Designing a minibinder for a DUF1353 protein

The site on this DUF1353 domain-containing protein from Pseudomonadota poses a mixed chemical problem. It combines an exposed strand edge, nonpolar patches and loops rich in acidic residues, whose charges are costly to take out of water.

Target sequence: MPFLTELKLRPSDGDKWRLLDHLVYETNDGDLVVVPPSFPTDLASIPRPLRLLYPVHGAHTRAAVIHDYLYHTKEIDDDPITRKEADQIFYEAMRWLGVRWSKAKTIYFAVRIGGWASW

Starting binder, 92 residues: QEEEEEEDYLLVVTDNGIYIIPLDEVSEEQREAYEKIKRKYIERLLARIRKVFKNYPNREIRKRNREEIRKHRRKLWKQADKELREEIKKLR

All structures and binding effects here are calculated, with none measured. Each design is compared with the baseline, the best design so far. Residues belong to the binder unless marked as the target's.

1. Val13, on the first strand, pairs with the backbone of target Leu7 and touches target Thr61 and Arg62. Lys38, on the first helix, forms a salt bridge with target Asp21. Do Val13 to Phe and Lys38 to Arg do anything to binding at all? Yes, they are predicted to strengthen it, and both enter the baseline. Phe13 also reaches target Leu9, while Arg38 keeps the bridge. Fuller packing may help, but neither substitution is tested alone.

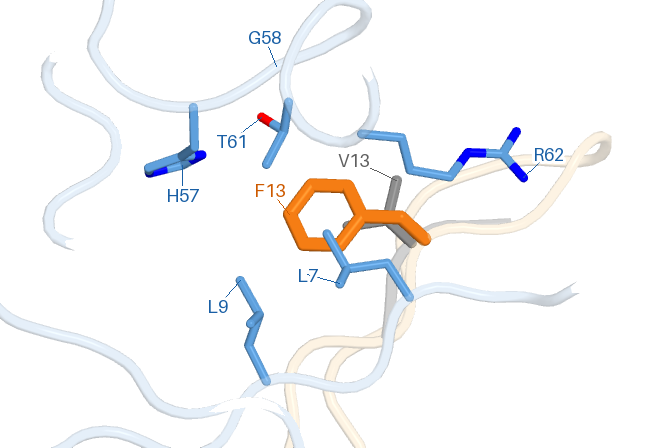
Val13 to Phe near target Leu7, Leu9, Thr61 and Arg62, with the old side chain gray, the new one orange and target residues blue. Dashes in these pictures mark polar contacts in a single prediction; the text counts only contacts that most of the models share.

2. Loop residue Asp8 forms a salt bridge with target Arg10. Does Asp8 to Arg improve binding? No, the prediction is roughly neutral, and the baseline stands. Arg8 finds no lasting partner, which suggests that the bridge contributes little.

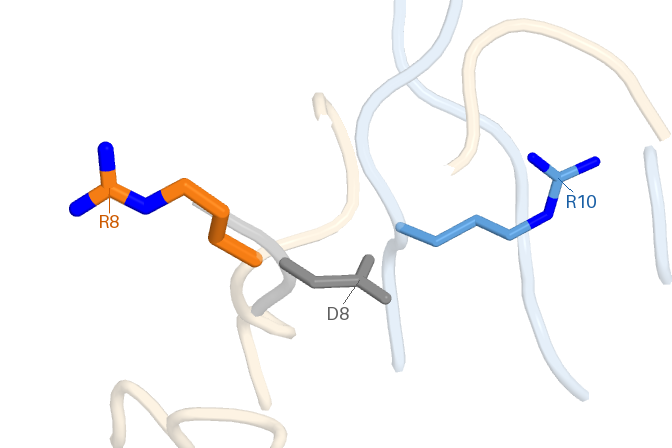
Asp8 to Arg beside target Arg10.

3. Arg39, on the first helix, hydrogen-bonds to the backbone of target Leu20 and touches target Pro37. Does Arg39 to His weaken the interaction? No, the modelled interaction tightens, and His39 joins the baseline. It keeps both contacts, hydrogen-bonds to target Asp21 and packs against that residue and target His22. A compact polar ring seems to fit this loop better than a long chain.

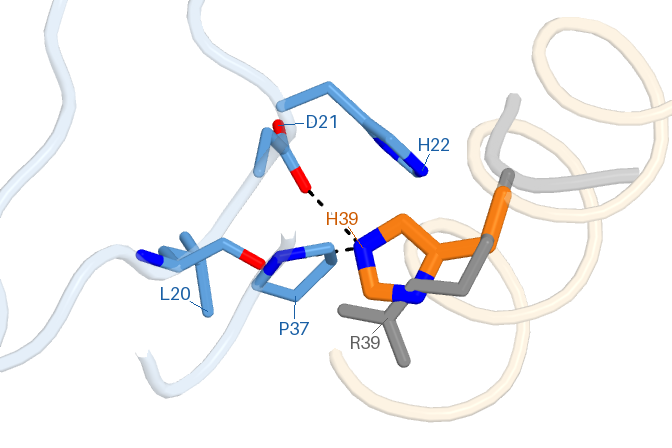
Arg39 to His among target Leu20, Asp21, His22 and Pro37.

4. On the second helix, Arg73 and Arg74 both form salt bridges with target Glu26, and they bond to the backbones of target Gly30 and Met1, respectively. Do Arg73 to His and Arg74 to Gln affect binding? Yes, they are predicted to weaken it greatly, and neither is kept. His73 hydrogen-bonds to target Glu26, and Gln74 only grazes target Met1. Losing both charges beside this carboxylate is the likely cost.

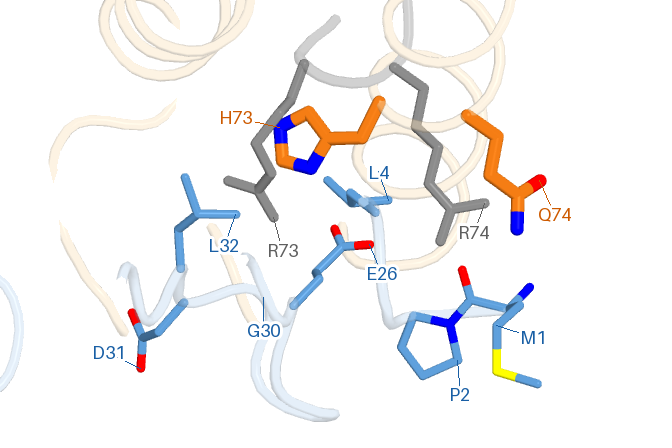
Arg73 to His and Arg74 to Gln near target Met1, Glu26, Gly30 and Leu32.

5. Arg73 also lies against target Leu32. Does Arg73 to His alone improve binding? No, it makes predicted binding far worse and is dropped. His73 still touches target Leu32 and hydrogen-bonds to target Glu26, but the salt bridge and the bond to target Gly30 are gone. Shorter and mostly uncharged, histidine apparently cannot replace arginine here.

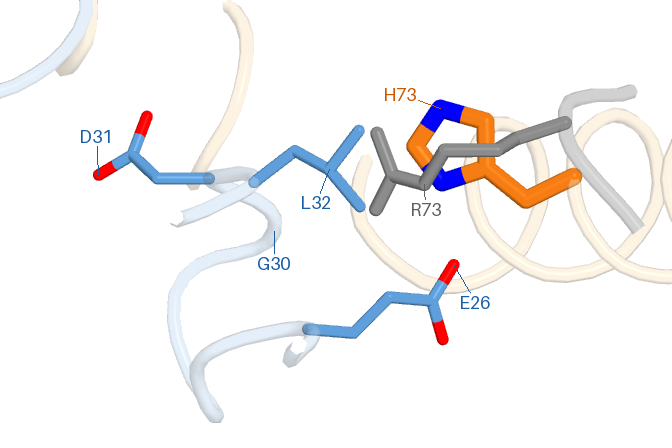
Arg73 to His near target Glu26, Gly30 and Leu32.

6. Ile42, on the first helix, rests against target His22. Does Ile42 to Tyr weaken the interaction? No, the computed interaction is essentially unaffected, and Ile42 stays. Tyrosine additionally reaches target Thr5, so there seems to be room for a ring but no reward.

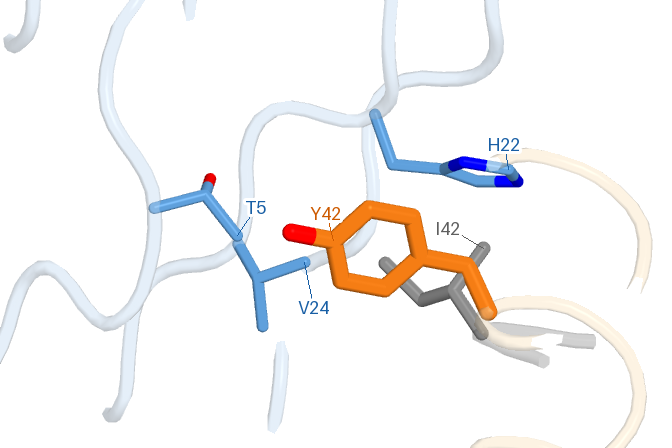
Ile42 to Tyr near target Thr5 and His22.

7. Leu10, on the first strand, touches target Arg10 and Leu20. Does Leu10 to Glu do anything to binding? Not really, it is predicted to be neutral and is not adopted. Glu10 retains only the contact with target Leu20, suggesting a tolerant position.

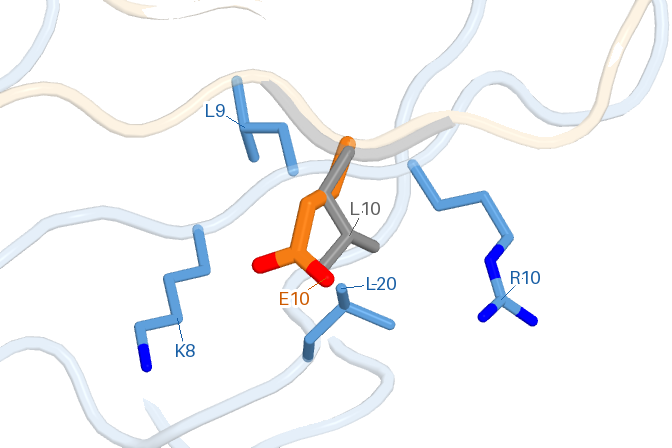
Leu10 to Glu near target Arg10 and Leu20.

8. Arg38 bridges to target Asp21, and Leu46, further along the first helix, meets target Val34. Do Arg38 to Ala and Leu46 to Trp improve binding? No, predicted binding is far worse, and both are discarded. The binder can no longer be placed reliably, so the lost bridge and possible crowding by tryptophan remain guesses.

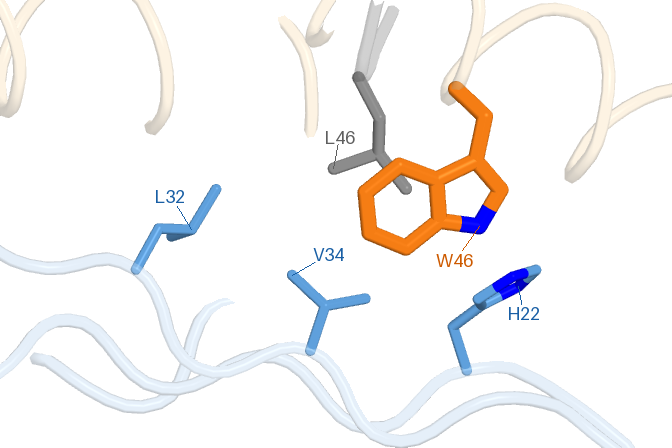
Leu46 to Trp near target His22, Leu32 and Val34.

9. Loop residue Glu7 just brushes target Pro11. Does Glu7 to Gly weaken the interaction? No, the model shows essentially no change, and the baseline holds. Glycine makes no persistent contact, but there was probably little to lose.

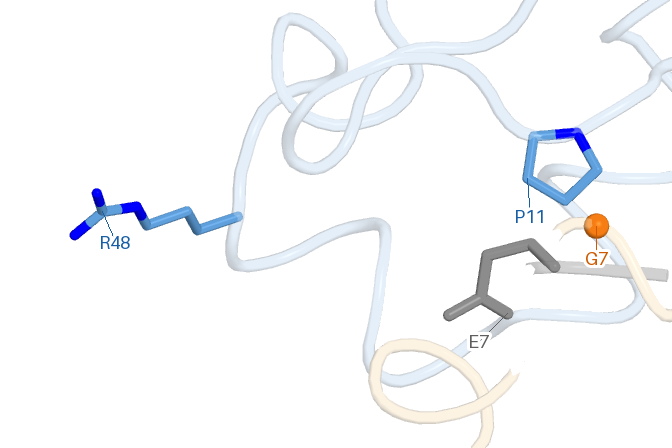
Glu7 to Gly near target Pro11 and Arg48.

10. Thr14, on the first strand, touches target Glu6. Arg59, on the second helix, forms salt bridges with target Asp31 and Glu85. Do Thr14 to Glu and Arg59 to Tyr change binding? Yes, they are predicted to weaken it severely and are set aside. No dependable binding arrangement emerges. Either an acid beside target Glu6 or the removal of a charge from an acidic cluster could be responsible.

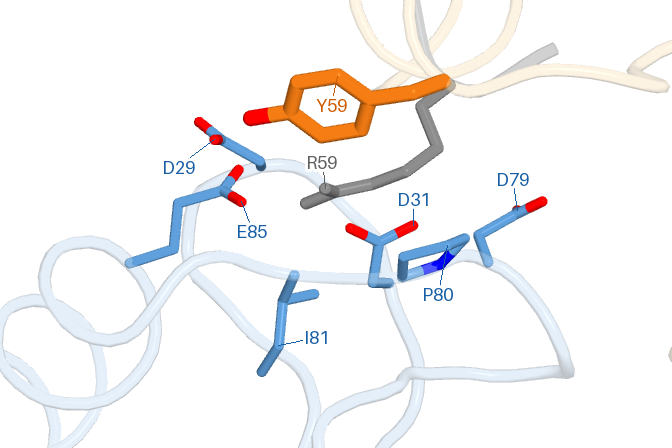
Arg59 to Tyr, overlaid on the earlier design's pose, near target Asp31, Asp79 and Glu85.

11. Thr14 lies against target Glu6. Arg70, on the second helix, bridges to target Glu26 and bonds to the backbones of target Thr27 and Asn28. Do Thr14 to Asn and Arg70 to Lys improve binding? Yes, according to the prediction, and both enter the baseline. Asn14 hydrogen-bonds to target Glu6. Lys70 loses the bridge and the bond to target Thr27, but packs against target Glu26, Asn28 and Gly30. An amide plausibly suits the neighboring acid, although the credit cannot be divided.

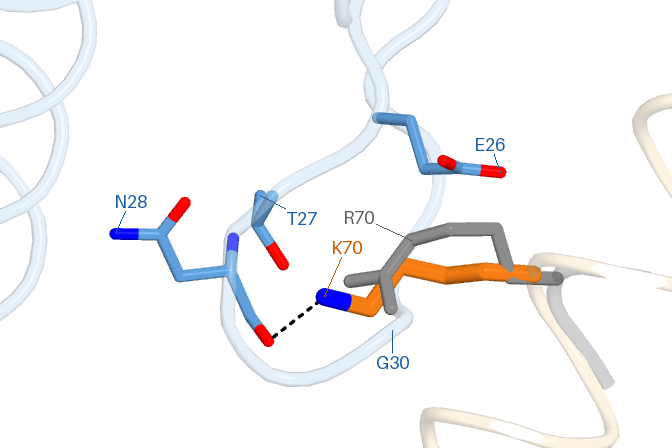
Arg70 to Lys near target Glu26, Thr27, Asn28 and Gly30.

12. Leu10 contacts target Arg10 and Leu20, while Arg66, on the second helix, touches target Asp29. Do Leu10 to Glu and Arg66 to Lys weaken the interaction? No, it is predicted to be essentially unaffected, and neither is retained. Glu10 now bridges to target Arg10, and Lys66 to target Asp29. Perhaps these pairs only repay the cost of shedding water.

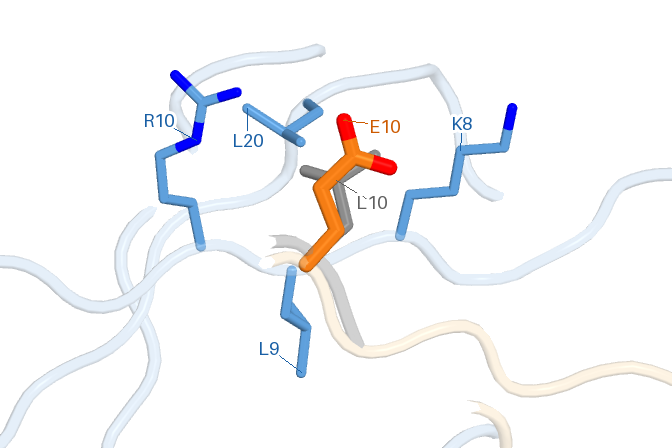
Leu10 to Glu near target Lys8, Arg10 and Leu20.

13. Arg66 touches target Asp29, and Arg73 links target Glu26 and Gly30. Do Arg66 to Lys and Arg73 to His do anything to binding? Yes, they weaken it in the model, leaving the baseline unchanged. Lys66 keeps its contact, while His73 again lacks the bridge and backbone bond, the probable cause. The contacts do not clearly explain why the loss is milder than in design 5.

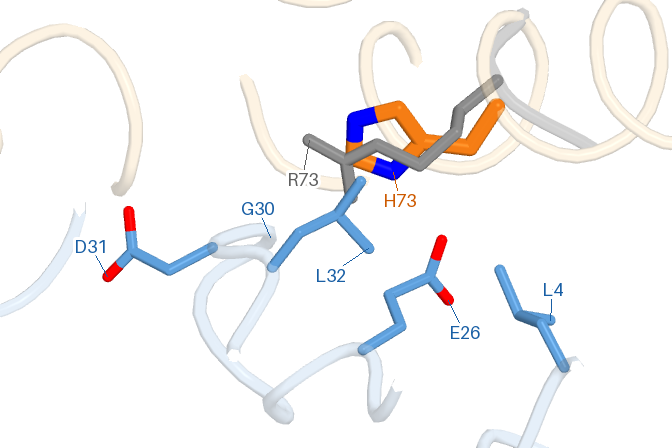
Arg73 to His near target Glu26, Gly30 and Leu32.

14. Arg74 engages target Met1, Leu4 and Glu26. Trp77, on the same helix, covers target Leu4 and Val24 and bonds to the former's backbone. Do Arg74 to Gln and Trp77 to Phe improve binding? No, they make predicted binding worse and are dropped. Gln74 has no stable contact, and Phe77 keeps the packing but cannot donate the hydrogen bond. Either loss may matter.

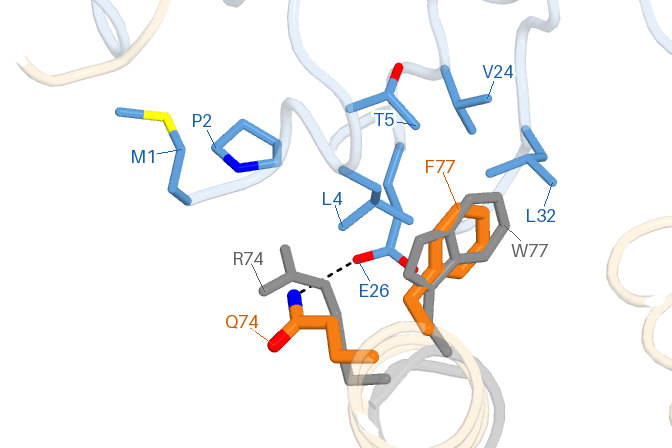
Trp77 to Phe and Arg74 to Gln near target Met1, Leu4, Val24 and Glu26.

15. Loop residue Asp15 touches target Met1 and bridges to target Arg62, while Arg73 bridges to target Glu26. Do Asp15 to Val and Arg73 to Gln weaken the interaction? Yes, the computed interaction weakens sharply, and neither is kept. Val15 scarcely reaches target Arg62. Gln73 preserves the bond to target Gly30 without the bridge, hinting that charge matters here, though Val15 may share the blame.

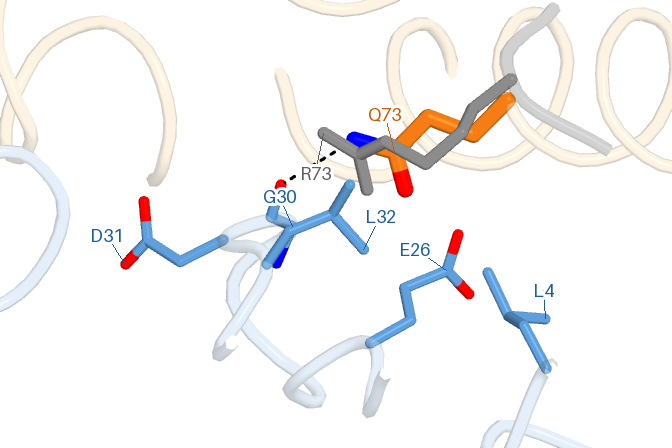
Arg73 to Gln near target Glu26, Gly30 and Leu32.

16. His39 hydrogen-bonds to target Leu20 and Asp21, and Arg73 to target Gly30. Do His39 to Gln and Arg73 to His affect binding? Yes, a large weakening is predicted, so the baseline remains. Gln39 only skims its loop, and His73 lacks the bridge to target Glu26. Since His73 alone causes a large loss, the effect of Gln39 is uncertain.

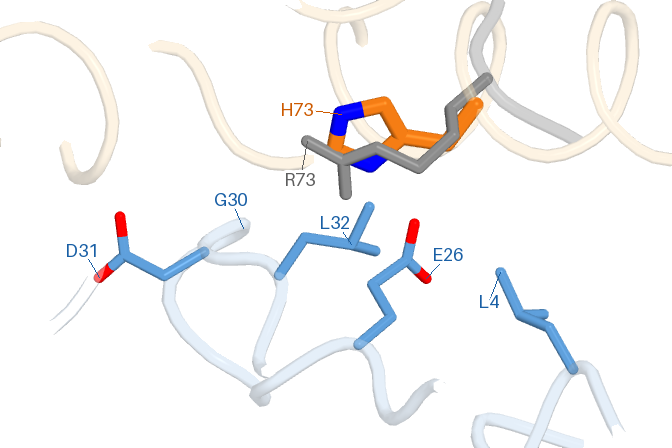
Arg73 to His near target Leu4, Glu26, Gly30 and Leu32.

17. Phe13 packs against target Leu7, Thr61 and Arg62, and Glu35, on the first helix, touches target Leu20. Do Phe13 to Val and Glu35 to Asp improve binding? No, the prediction is roughly neutral, and neither is adopted. Val13 keeps the same partners, while Asp35 sits near the like charge of target Asp21. This cautions against crediting the ring for the gain in design 1.

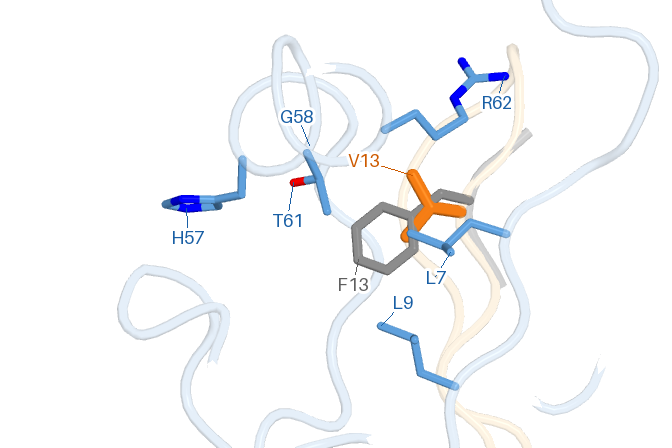
Phe13 to Val near target Leu7, Leu9, Thr61 and Arg62.

18. Phe13 both pairs with and packs against target Leu7, and Lys70 lies along target Glu26, Asn28 and Gly30. Do Phe13 to Gly and Lys70 to Asp weaken the interaction? Yes, greatly in the model, and both are discarded. Gly13 retains only the backbone pairing, and Asp70 puts a negative charge beside target Glu26. Lost packing and repulsion are both plausible causes.

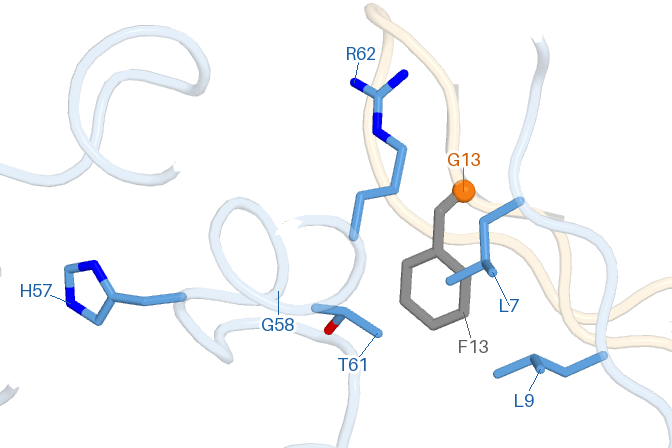
Phe13 to Gly near target Leu7, Thr61 and Arg62.

19. Leu11, on the first strand, pairs with the backbone of target Leu9 and touches target Trp17. Arg74 bridges to target Glu26 and bonds to target Met1. Do Leu11 to Val and Arg74 to Met do anything to binding? Yes, they are predicted to weaken it and are not kept. Val11 preserves both contacts, whereas Met74 merely brushes target Leu4, making the loss of arginine the likelier cause.

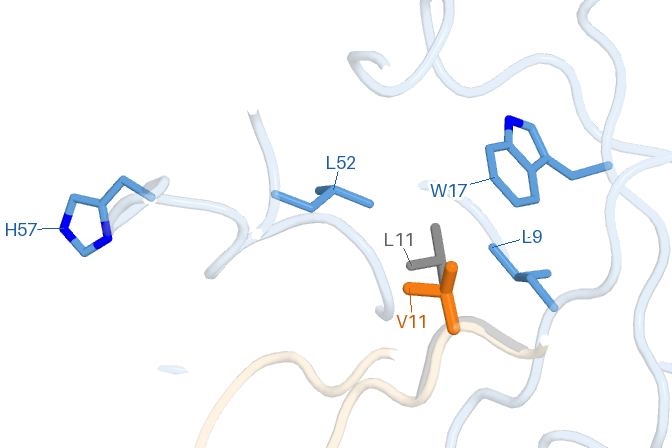
Leu11 to Val near target Leu9 and Trp17.

The best overall is design 11, carrying Phe13, Asn14, Arg38, His39 and Lys70. Its interface is modelled with confidence, and its predicted binding is far better than the starting binder's.

Final sequence: QEEEEEEDYLLVFNDNGIYIIPLDEVSEEQREAYEKIRHKYIERLLARIRKVFKNYPNREIRKRNREEIKKHRRKLWKQADKELREEIKKLR

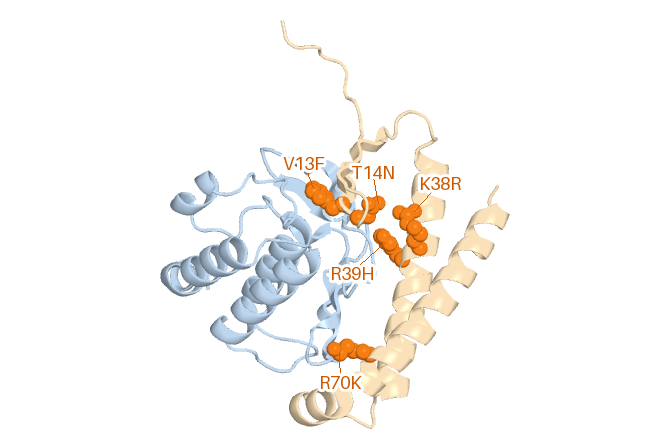
The final complex, with the target pale blue, the binder pale orange and side chains that differ from the start as orange spheres.

The predictions favor a binder that pairs a strand with target Leu7 and Leu9 and lays a positively charged helix along the acidic loops. The clearest preferences are arginine at 73, facing target Glu26, and histidine over arginine at 39, beside target Asp21. Paired substitutions give more tentative support to Arg59, Arg74, Trp77, Asp15, a basic residue at 38, and Asn14 with Lys70. Position 13 appears to need a nonpolar side chain, either valine or phenylalanine, while positions 7, 8, 10 and 42 tolerate the changes tried. The predictions argue against removing the charges around target Glu26 and, less certainly, against acids at 14 or 70, glycine at 13 and tryptophan at 46.